Side-chain replacements in a minibinder against a nuclear transport factor 2 family protein

The target was a nuclear transport factor 2 family protein from Flavobacteriaceae.

Target sequence: MKKVIFMLAAIVLVASCQEKATPPMEEEMVNPAMEKFQMNVETTKAFLAAFSTNDSTNMESFVTDDFIWSPPSVGQDSLSKEEWMTAMKGFMKAYSDKELTDAQFYAGLGEDQQPNGDVRVYGLWKSKFASSGKDSRLKYYAVYFFNDEGKIVHQADWYDTADLTKEF

Starting binder sequence: MTEEQKELAAEYLYDLLGDKMSKEEIQELLDKGATAKEFVAYIRKNHPVSDWSILGVIVILYLVADGDANKEAIRALRRPR

This is the structural model for those sequences.
Amino acid sequence: MKKVIFMLAAIVLVASCQEKATPPMEEEMVNPAMEKFQMNVETTKAFLAAFSTNDSTNMESFVTDDFIWSPPSVGQDSLSKEEWMTAMKGFMKAYSDKELTDAQFYAGLGEDQQPNGDVRVYGLWKSKFASSGKDSRLKYYAVYFFNDEGKIVHQADWYDTADLTKEF
Amino acid sequence: MTEEQKELAAEYLYDLLGDKMSKEEIQELLDKGATAKEFVAYIRKNHPVSDWSILGVIVILYLVADGDANKEAIRALRRPR
Repeated sequence: MKKVIFMLAAIVLVASCQEKATPPMEEEMVNPAMEKFQMNVETTKAFLAAFSTNDSTNMESFVTDDFIWSPPSVGQDSLSKEEWMTAMKGFMKAYSDKELTDAQFYAGLGEDQQPNGDVRVYGLWKSKFASSGKDSRLKYYAVYFFNDEGKIVHQADWYDTADLTKEF
Repeated sequence: MTEEQKELAAEYLYDLLGDKMSKEEIQELLDKGATAKEFVAYIRKNHPVSDWSILGVIVILYLVADGDANKEAIRALRRPR
């Protein structure tokens, strides 16, 4: 008898907390920040695929006119779109069979702990040095920053440049 | 590489490496027919630079050798002096 009454009272209290006027509908029904992130992930995948296939025109189509590139070298914090495209074309010629493997995509978070539109990428670039045909392996981390229109405004890369040159 | 390609490569490699190598030194390597690998090996032995600079050398040599480079496109690779 007492156990049943206690369980019913506990159920009522839990239900009252769960019925705080609004179920967590806003977090589940509409999450525009998460939806934006998911769209930006698809754009990032298409961008990386364009690099893998040496499609420099398509690659460029994903970025803004005022796009900047931050390569891993200190002192190279804001390279222009033209500097970036020239470097990317050079990479496309110097490295063949490029494939980003084990790719994982994570959101950047704002102070509200919601996706802020950024896409963080972890993976392993597999390729071949054009000079020798030897295998190239590059542990890759990057952040892709987006505008509200789903275009990339900034690419920041973190990798060990020595891994791109040591077997060249 | 054609002579025009060598001259273009020398210009941009000097812009990248001019604090370490003279333009004449760069031109001599190109005139000898140094491959990108041989050029990189020479730089590593004689003029130690960052791996980033070595990557820049590789990029320049491959762009020029393929005929995709021109003064406008390569100018974008120049570092502010």

All structures and effects on binding described here were computed predictions, not laboratory measurements.

The first binder variant, Lys37Met/Leu77Arg, was predicted to bind far worse than the starting design. Lys37, in helix 3, had rested against target Phe168, and Leu77, in helix 5, against target Thr86. The variant could not be placed reliably on the target, so its contacts were unknown and neither replacement could be singled out. The starting design was retained.

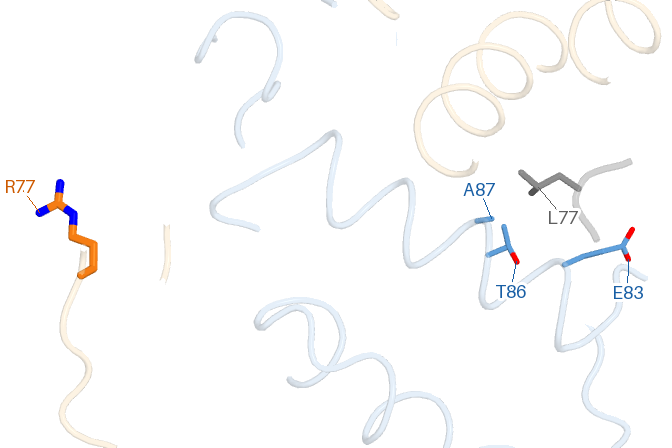
Leu77Arg overlaid on the earlier pose near target Glu83, Thr86 and Ala87, with the old side chain gray, the new one orange and target residues blue. In every panel, a dashed line is a polar contact in that particular model; only those that persist from model to model count as bonds in the text.

Ser53Asp was examined next and did essentially nothing to predicted binding. Although position 53 lay in helix 4 among interface residues, neither side chain touched the target consistently, which probably explained why the charge was tolerated. The replacement was not kept.

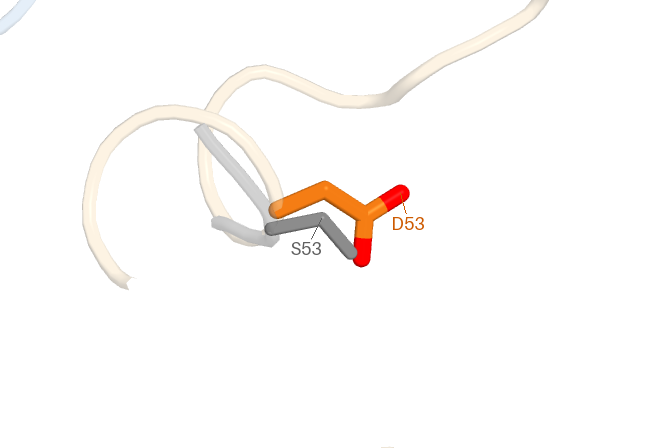
Ser53Asp, with no target residue close enough to be drawn.

Leu55Asp was expected to weaken the complex greatly and was discarded. In helix 4, leucine had nestled among target Phe91, Tyr95, Thr161, Leu164 and Thr165, whereas the variant had no dependable binding position. Burying a carboxylate in this largely nonpolar pocket would presumably strip away its water with little compensation.

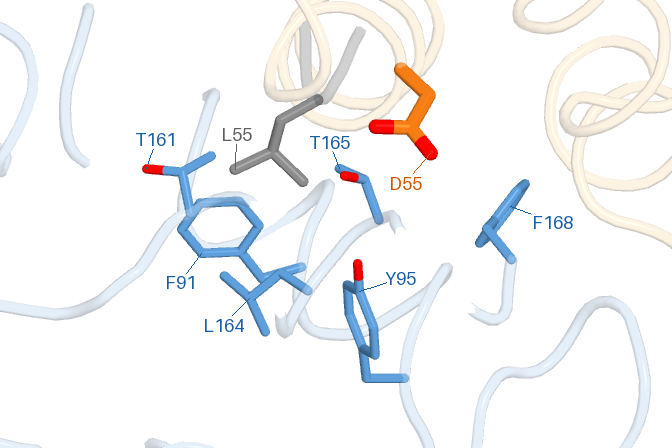
Leu55Asp overlaid on the earlier pose among target Phe91, Tyr95, Thr161, Leu164 and Thr165.

With Lys37Glu/Ile54His/Asp66Tyr in place, modelled binding was far worse. Originally, Lys37 had contacted target Phe168, Ile54 in helix 4 had contacted target Thr165, and the loop residue Asp66 had formed a salt bridge with target Lys93. Tyrosine could not preserve that charge pair, but no credible complex emerged and any of the replacements might have contributed. None was kept.

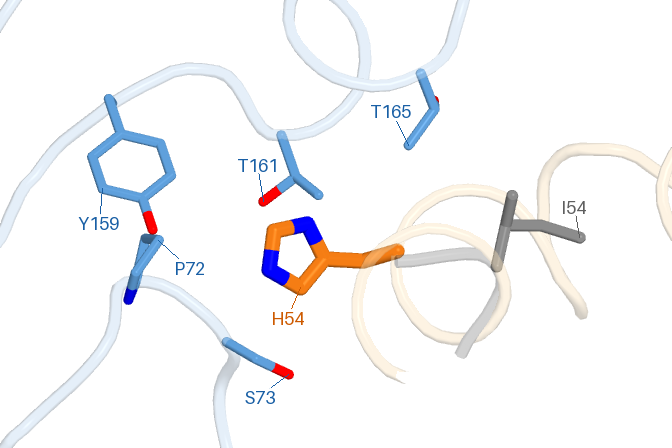
Ile54His overlaid on the earlier pose near target Tyr159, Thr161 and Thr165.

Asp51Ala/Leu63Phe/Asp66Glu rendered the binder much less potent in the prediction and was rejected. In helix 4, Asp51 had hydrogen-bonded to target Thr165, and Leu63 had lain against target Lys89, Gly90 and Lys93. Loss of the hydrogen bond, crowding by phenylalanine or a displaced salt bridge at position 66 were all possible causes, but the variant's placement was too uncertain to distinguish them.

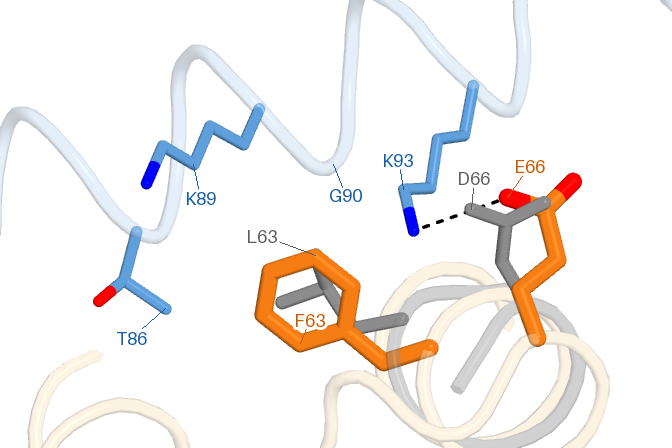
Leu63Phe and Asp66Glu with target Thr86, Lys89, Gly90 and Lys93.

The Tyr62Leu variant was computed to bind about as strongly as the best design so far and was not adopted. Tyr62, in helix 4, had touched target Lys93, Ala94, Ala130 and Phe168 and hydrogen-bonded to the backbone of target Ser131. Leucine reached only Lys93 and Ala94, and binder Asp51 and Leu55 also lost interactions. Nonpolar contact with that target pair may therefore have been the main job of position 62.

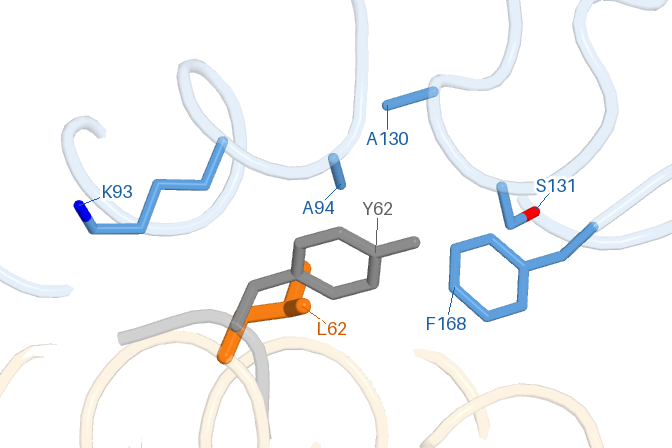
Tyr62Leu with target Lys93, Ala94, Ala130, Ser131 and Phe168.

Leu63Ala gave no appreciable change in predicted binding and was set aside. Leucine had met target Lys89, Gly90 and Lys93, while alanine merely grazed target Thr86 and Gly90. Other contacts shifted, with binder Val59 gaining target Ala87 and binder Arg44 losing a hydrogen bond to target Thr165. The bulk of leucine appeared dispensable.

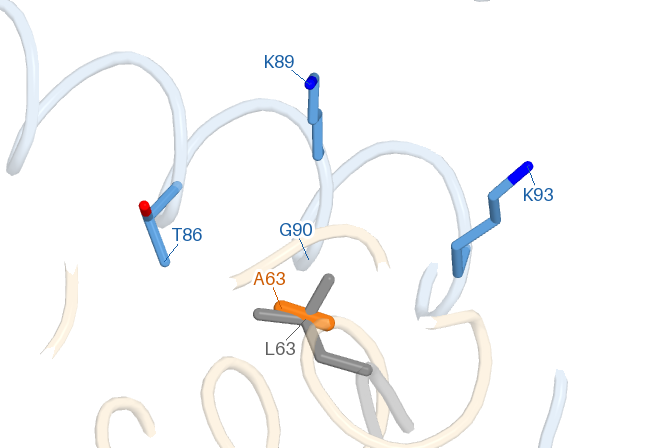
Leu63Ala with target Thr86, Lys89, Gly90 and Lys93.

Ile74Thr/Arg78Ser came next and enhanced predicted binding, becoming the best design so far. The replacements exchanged a hydrophobic and a positively charged side chain in helix 5 for small polar ones. Neither position held a persistent target contact before or after, so the contacts did not explain the gain.

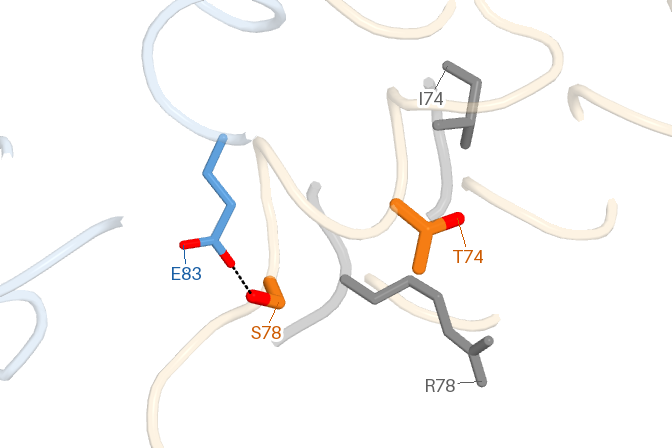
Ile74Thr and Arg78Ser with target Glu83.

Leu55Lys, made on this new background, was expected to weaken the complex severely and was dropped. Leucine's fit against target Phe91, Tyr95, Leu164 and the nearby threonines gave way to an unresolved binding mode. Since aspartate had fared similarly, the pocket seemed to disfavor charge of either sign.

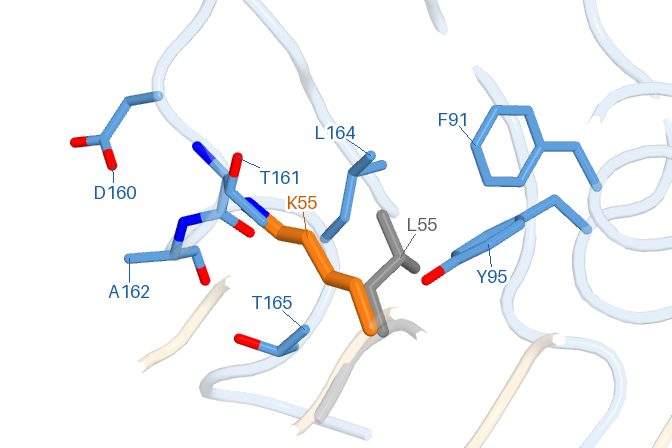
Leu55Lys overlaid on the earlier pose among target Phe91, Tyr95, Asp160, Thr161, Leu164 and Thr165.

With Gly56Met in place, the binder was predicted to bind better, and the replacement was carried forward. Glycine at this helix 4 position had made no lasting target contact, whereas methionine reached target Phe91. Binder Arg81 also came against target Gln76. The flexible nonpolar side chain plausibly filled space beside the aromatic ring, and replacing glycine may also have steadied the helix.

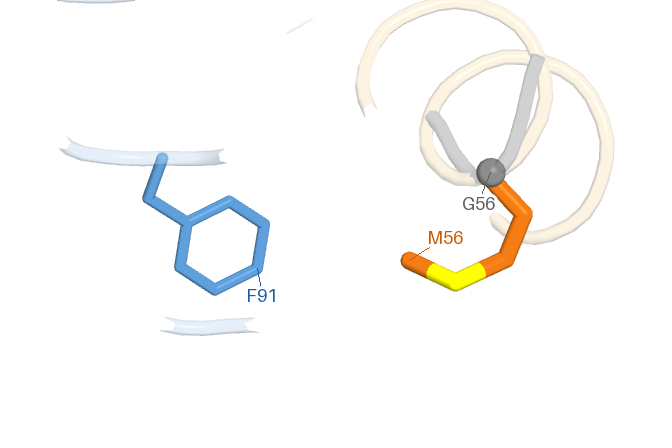
Gly56Met with target Phe91.

Ile54Val/Tyr62Lys made the modelled binder far less potent and was rejected. Valine preserved the contact with target Thr165, but lysine only brushed target Lys93, where tyrosine had covered target Lys93, Ala94, Ala130 and Phe168. Binder Asp51 also lost its hydrogen bond to Thr165 and sat near the like-charged target Asp160. Because leucine had been tolerated at position 62, trading nonpolar contact for a positive charge beside Lys93 was a likely cause, although the valine was not tested separately.

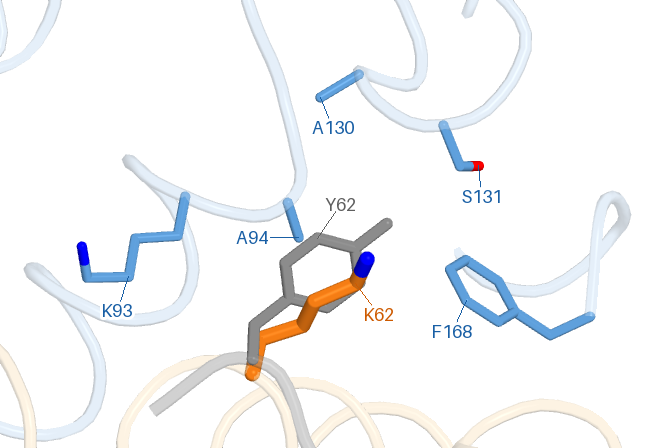
Tyr62Lys with target Lys93, Ala94, Ala130, Ser131 and Phe168.

The Lys37Thr variant was computed to bind about as well as the best design so far and was not retained. Threonine leaned on target Phe168 as lysine had, suggesting that this contact required neither a long side chain nor a positive charge.

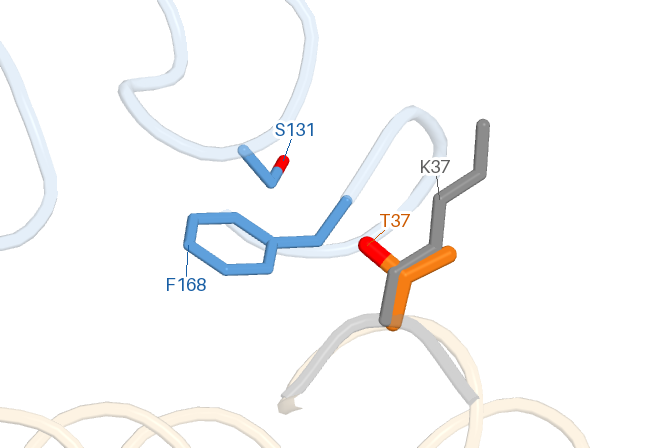
Lys37Thr with target Ser131 and Phe168.

Trp52Tyr/Leu55Ile yielded a far worse predicted binder and was discarded. Trp52, in helix 4, had spanned target Trp69, Pro71, Pro72, Ser73 and Gln76. Tyrosine kept only Ser73 and Gln76, hydrogen-bonding to the latter. Isoleucine retained target Phe91, Thr161 and Leu164 but lost Tyr95 and Thr165. In addition, binder Asp51 lost its hydrogen bond and binder Met56 left Phe91. These conservative replacements apparently spoiled the fit, though their separate shares were unknown.

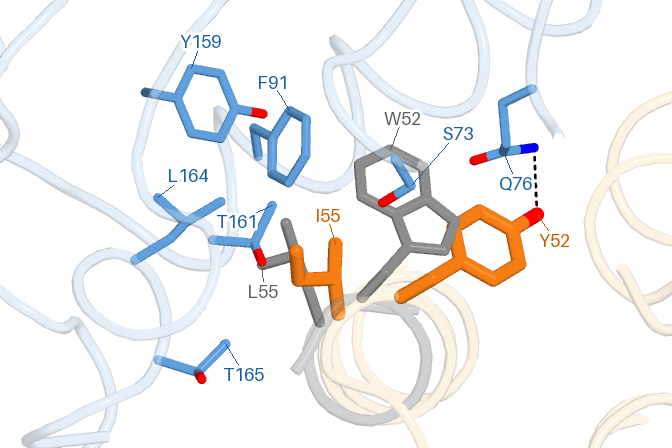
Trp52Tyr and Leu55Ile with target Ser73, Gln76, Phe91, Thr161 and Leu164.

Asp51Asn/Leu63Ala/Leu77Ala was then examined and improved predicted binding, becoming the best design so far. Asn51 kept the hydrogen bond to target Thr165 and added one to the backbone of target Thr161, perhaps because an amide, unlike a carboxylate, can donate as well as accept. Ala63 gave up most of leucine's contacts but still touched target Thr86, and its backbone hydrogen-bonded to target Lys93. Ala77 only skimmed target Glu82, where leucine had met target Thr86 and Ala87.

Elsewhere, binder Tyr12 reached target Thr86, Val40 met target Phe168, and Arg44 traded a hydrogen bond to Thr165 for one to the Phe168 backbone. Binder Leu55 and Tyr62 lost touch with target Tyr95 and Ala130, respectively. The smaller side chains may have let the binder settle differently, but no single replacement could be credited, and Leu63Ala alone had earlier been neutral.

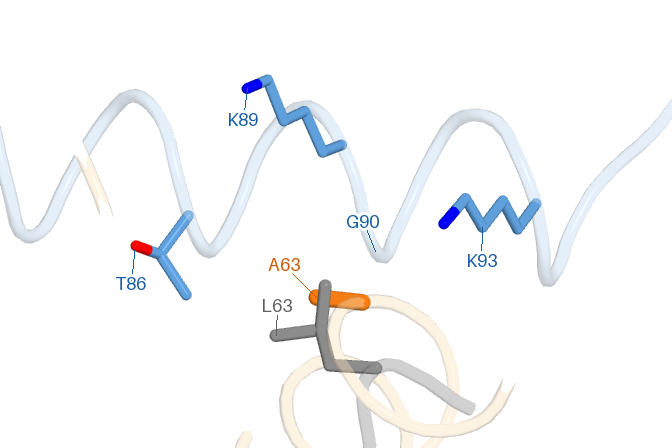
Leu63Ala with target Thr86, Lys89, Gly90 and Lys93.

Asn51Gln was expected to leave the strength of the complex about unchanged and was not kept. The longer amide still hydrogen-bonded to target Thr165 but no longer to the backbone of target Thr161, implying that the backbone bond was not essential.

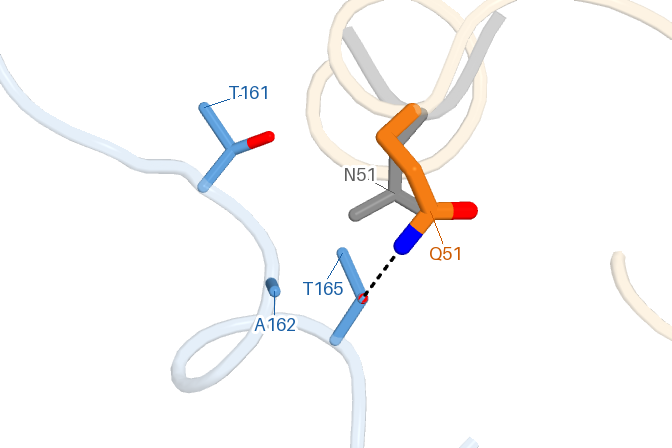
Asn51Gln with target Thr161, Ala162 and Thr165.

With Trp52Met/Arg81Asn in place, modelled binding was about the same, and the pair was not adopted. Methionine retained target Trp69, Pro71, Pro72 and Ser73 and exchanged Gln76 for Thr161, while binder Met56 shifted from target Phe91 to Ala87. The binder's terminal position 81 had no stable target contact in either design. Unlike tyrosine, methionine preserved contact with the target's tryptophan and prolines, which may have mattered more than having an aromatic ring.

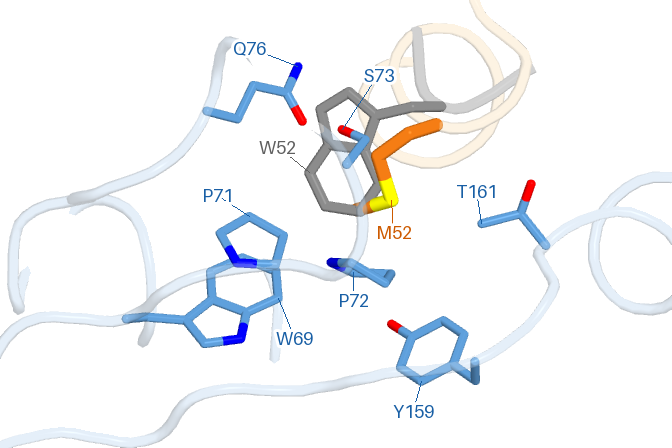
Trp52Met with target Trp69, Pro71, Pro72, Ser73, Gln76 and Thr161.

The best design overall carried Asp51Asn/Gly56Met/Leu63Ala/Ile74Thr/Leu77Ala/Arg78Ser. It was predicted to bind far better than the starting design, with a confidently modelled interface.

Final binder sequence: MTEEQKELAAEYLYDLLGDKMSKEEIQELLDKGATAKEFVAYIRKNHPVSNWSILMVIVILYAVADGDANKEATRAASRPR

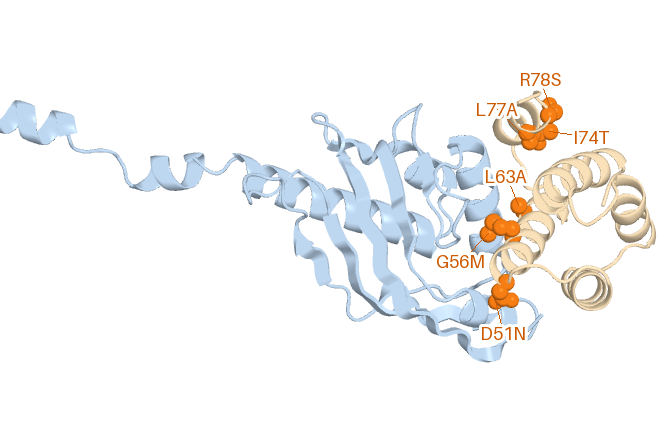
The final complex, with the target pale blue, the binder pale orange and side chains that differ from the start as orange spheres.

The predictions favored a binder presenting a largely nonpolar face of helix 4. They favored leucine at position 55, in the pocket lined by target Phe91 and Leu164, and methionine over glycine at 56, beside target Trp69 and Phe91. Position 52 suited a side chain that reached target Trp69, Pro71 and Pro72, as tryptophan and methionine did. Position 62 accepted tyrosine or leucine against target Lys93 and Ala94, and position 51 accepted either amide as a hydrogen-bond partner for target Thr165. Around these, binder Ala36, Lys37, Val40 and Ile58 surrounded target Phe168, Arg44 bonded to the target backbone, and Asp66 paired with target Lys93. Small residues at binder positions 63, 74, 77 and 78 were favored, although only in combinations.

The clearest thing to avoid was a charge at binder position 55. The predictions also disfavored the combinations that put lysine at 62, arginine at 77, or tyrosine at 52 with isoleucine at 55, and those that replaced Asp66 along with other interface residues, although the responsible replacement was never isolated in these cases.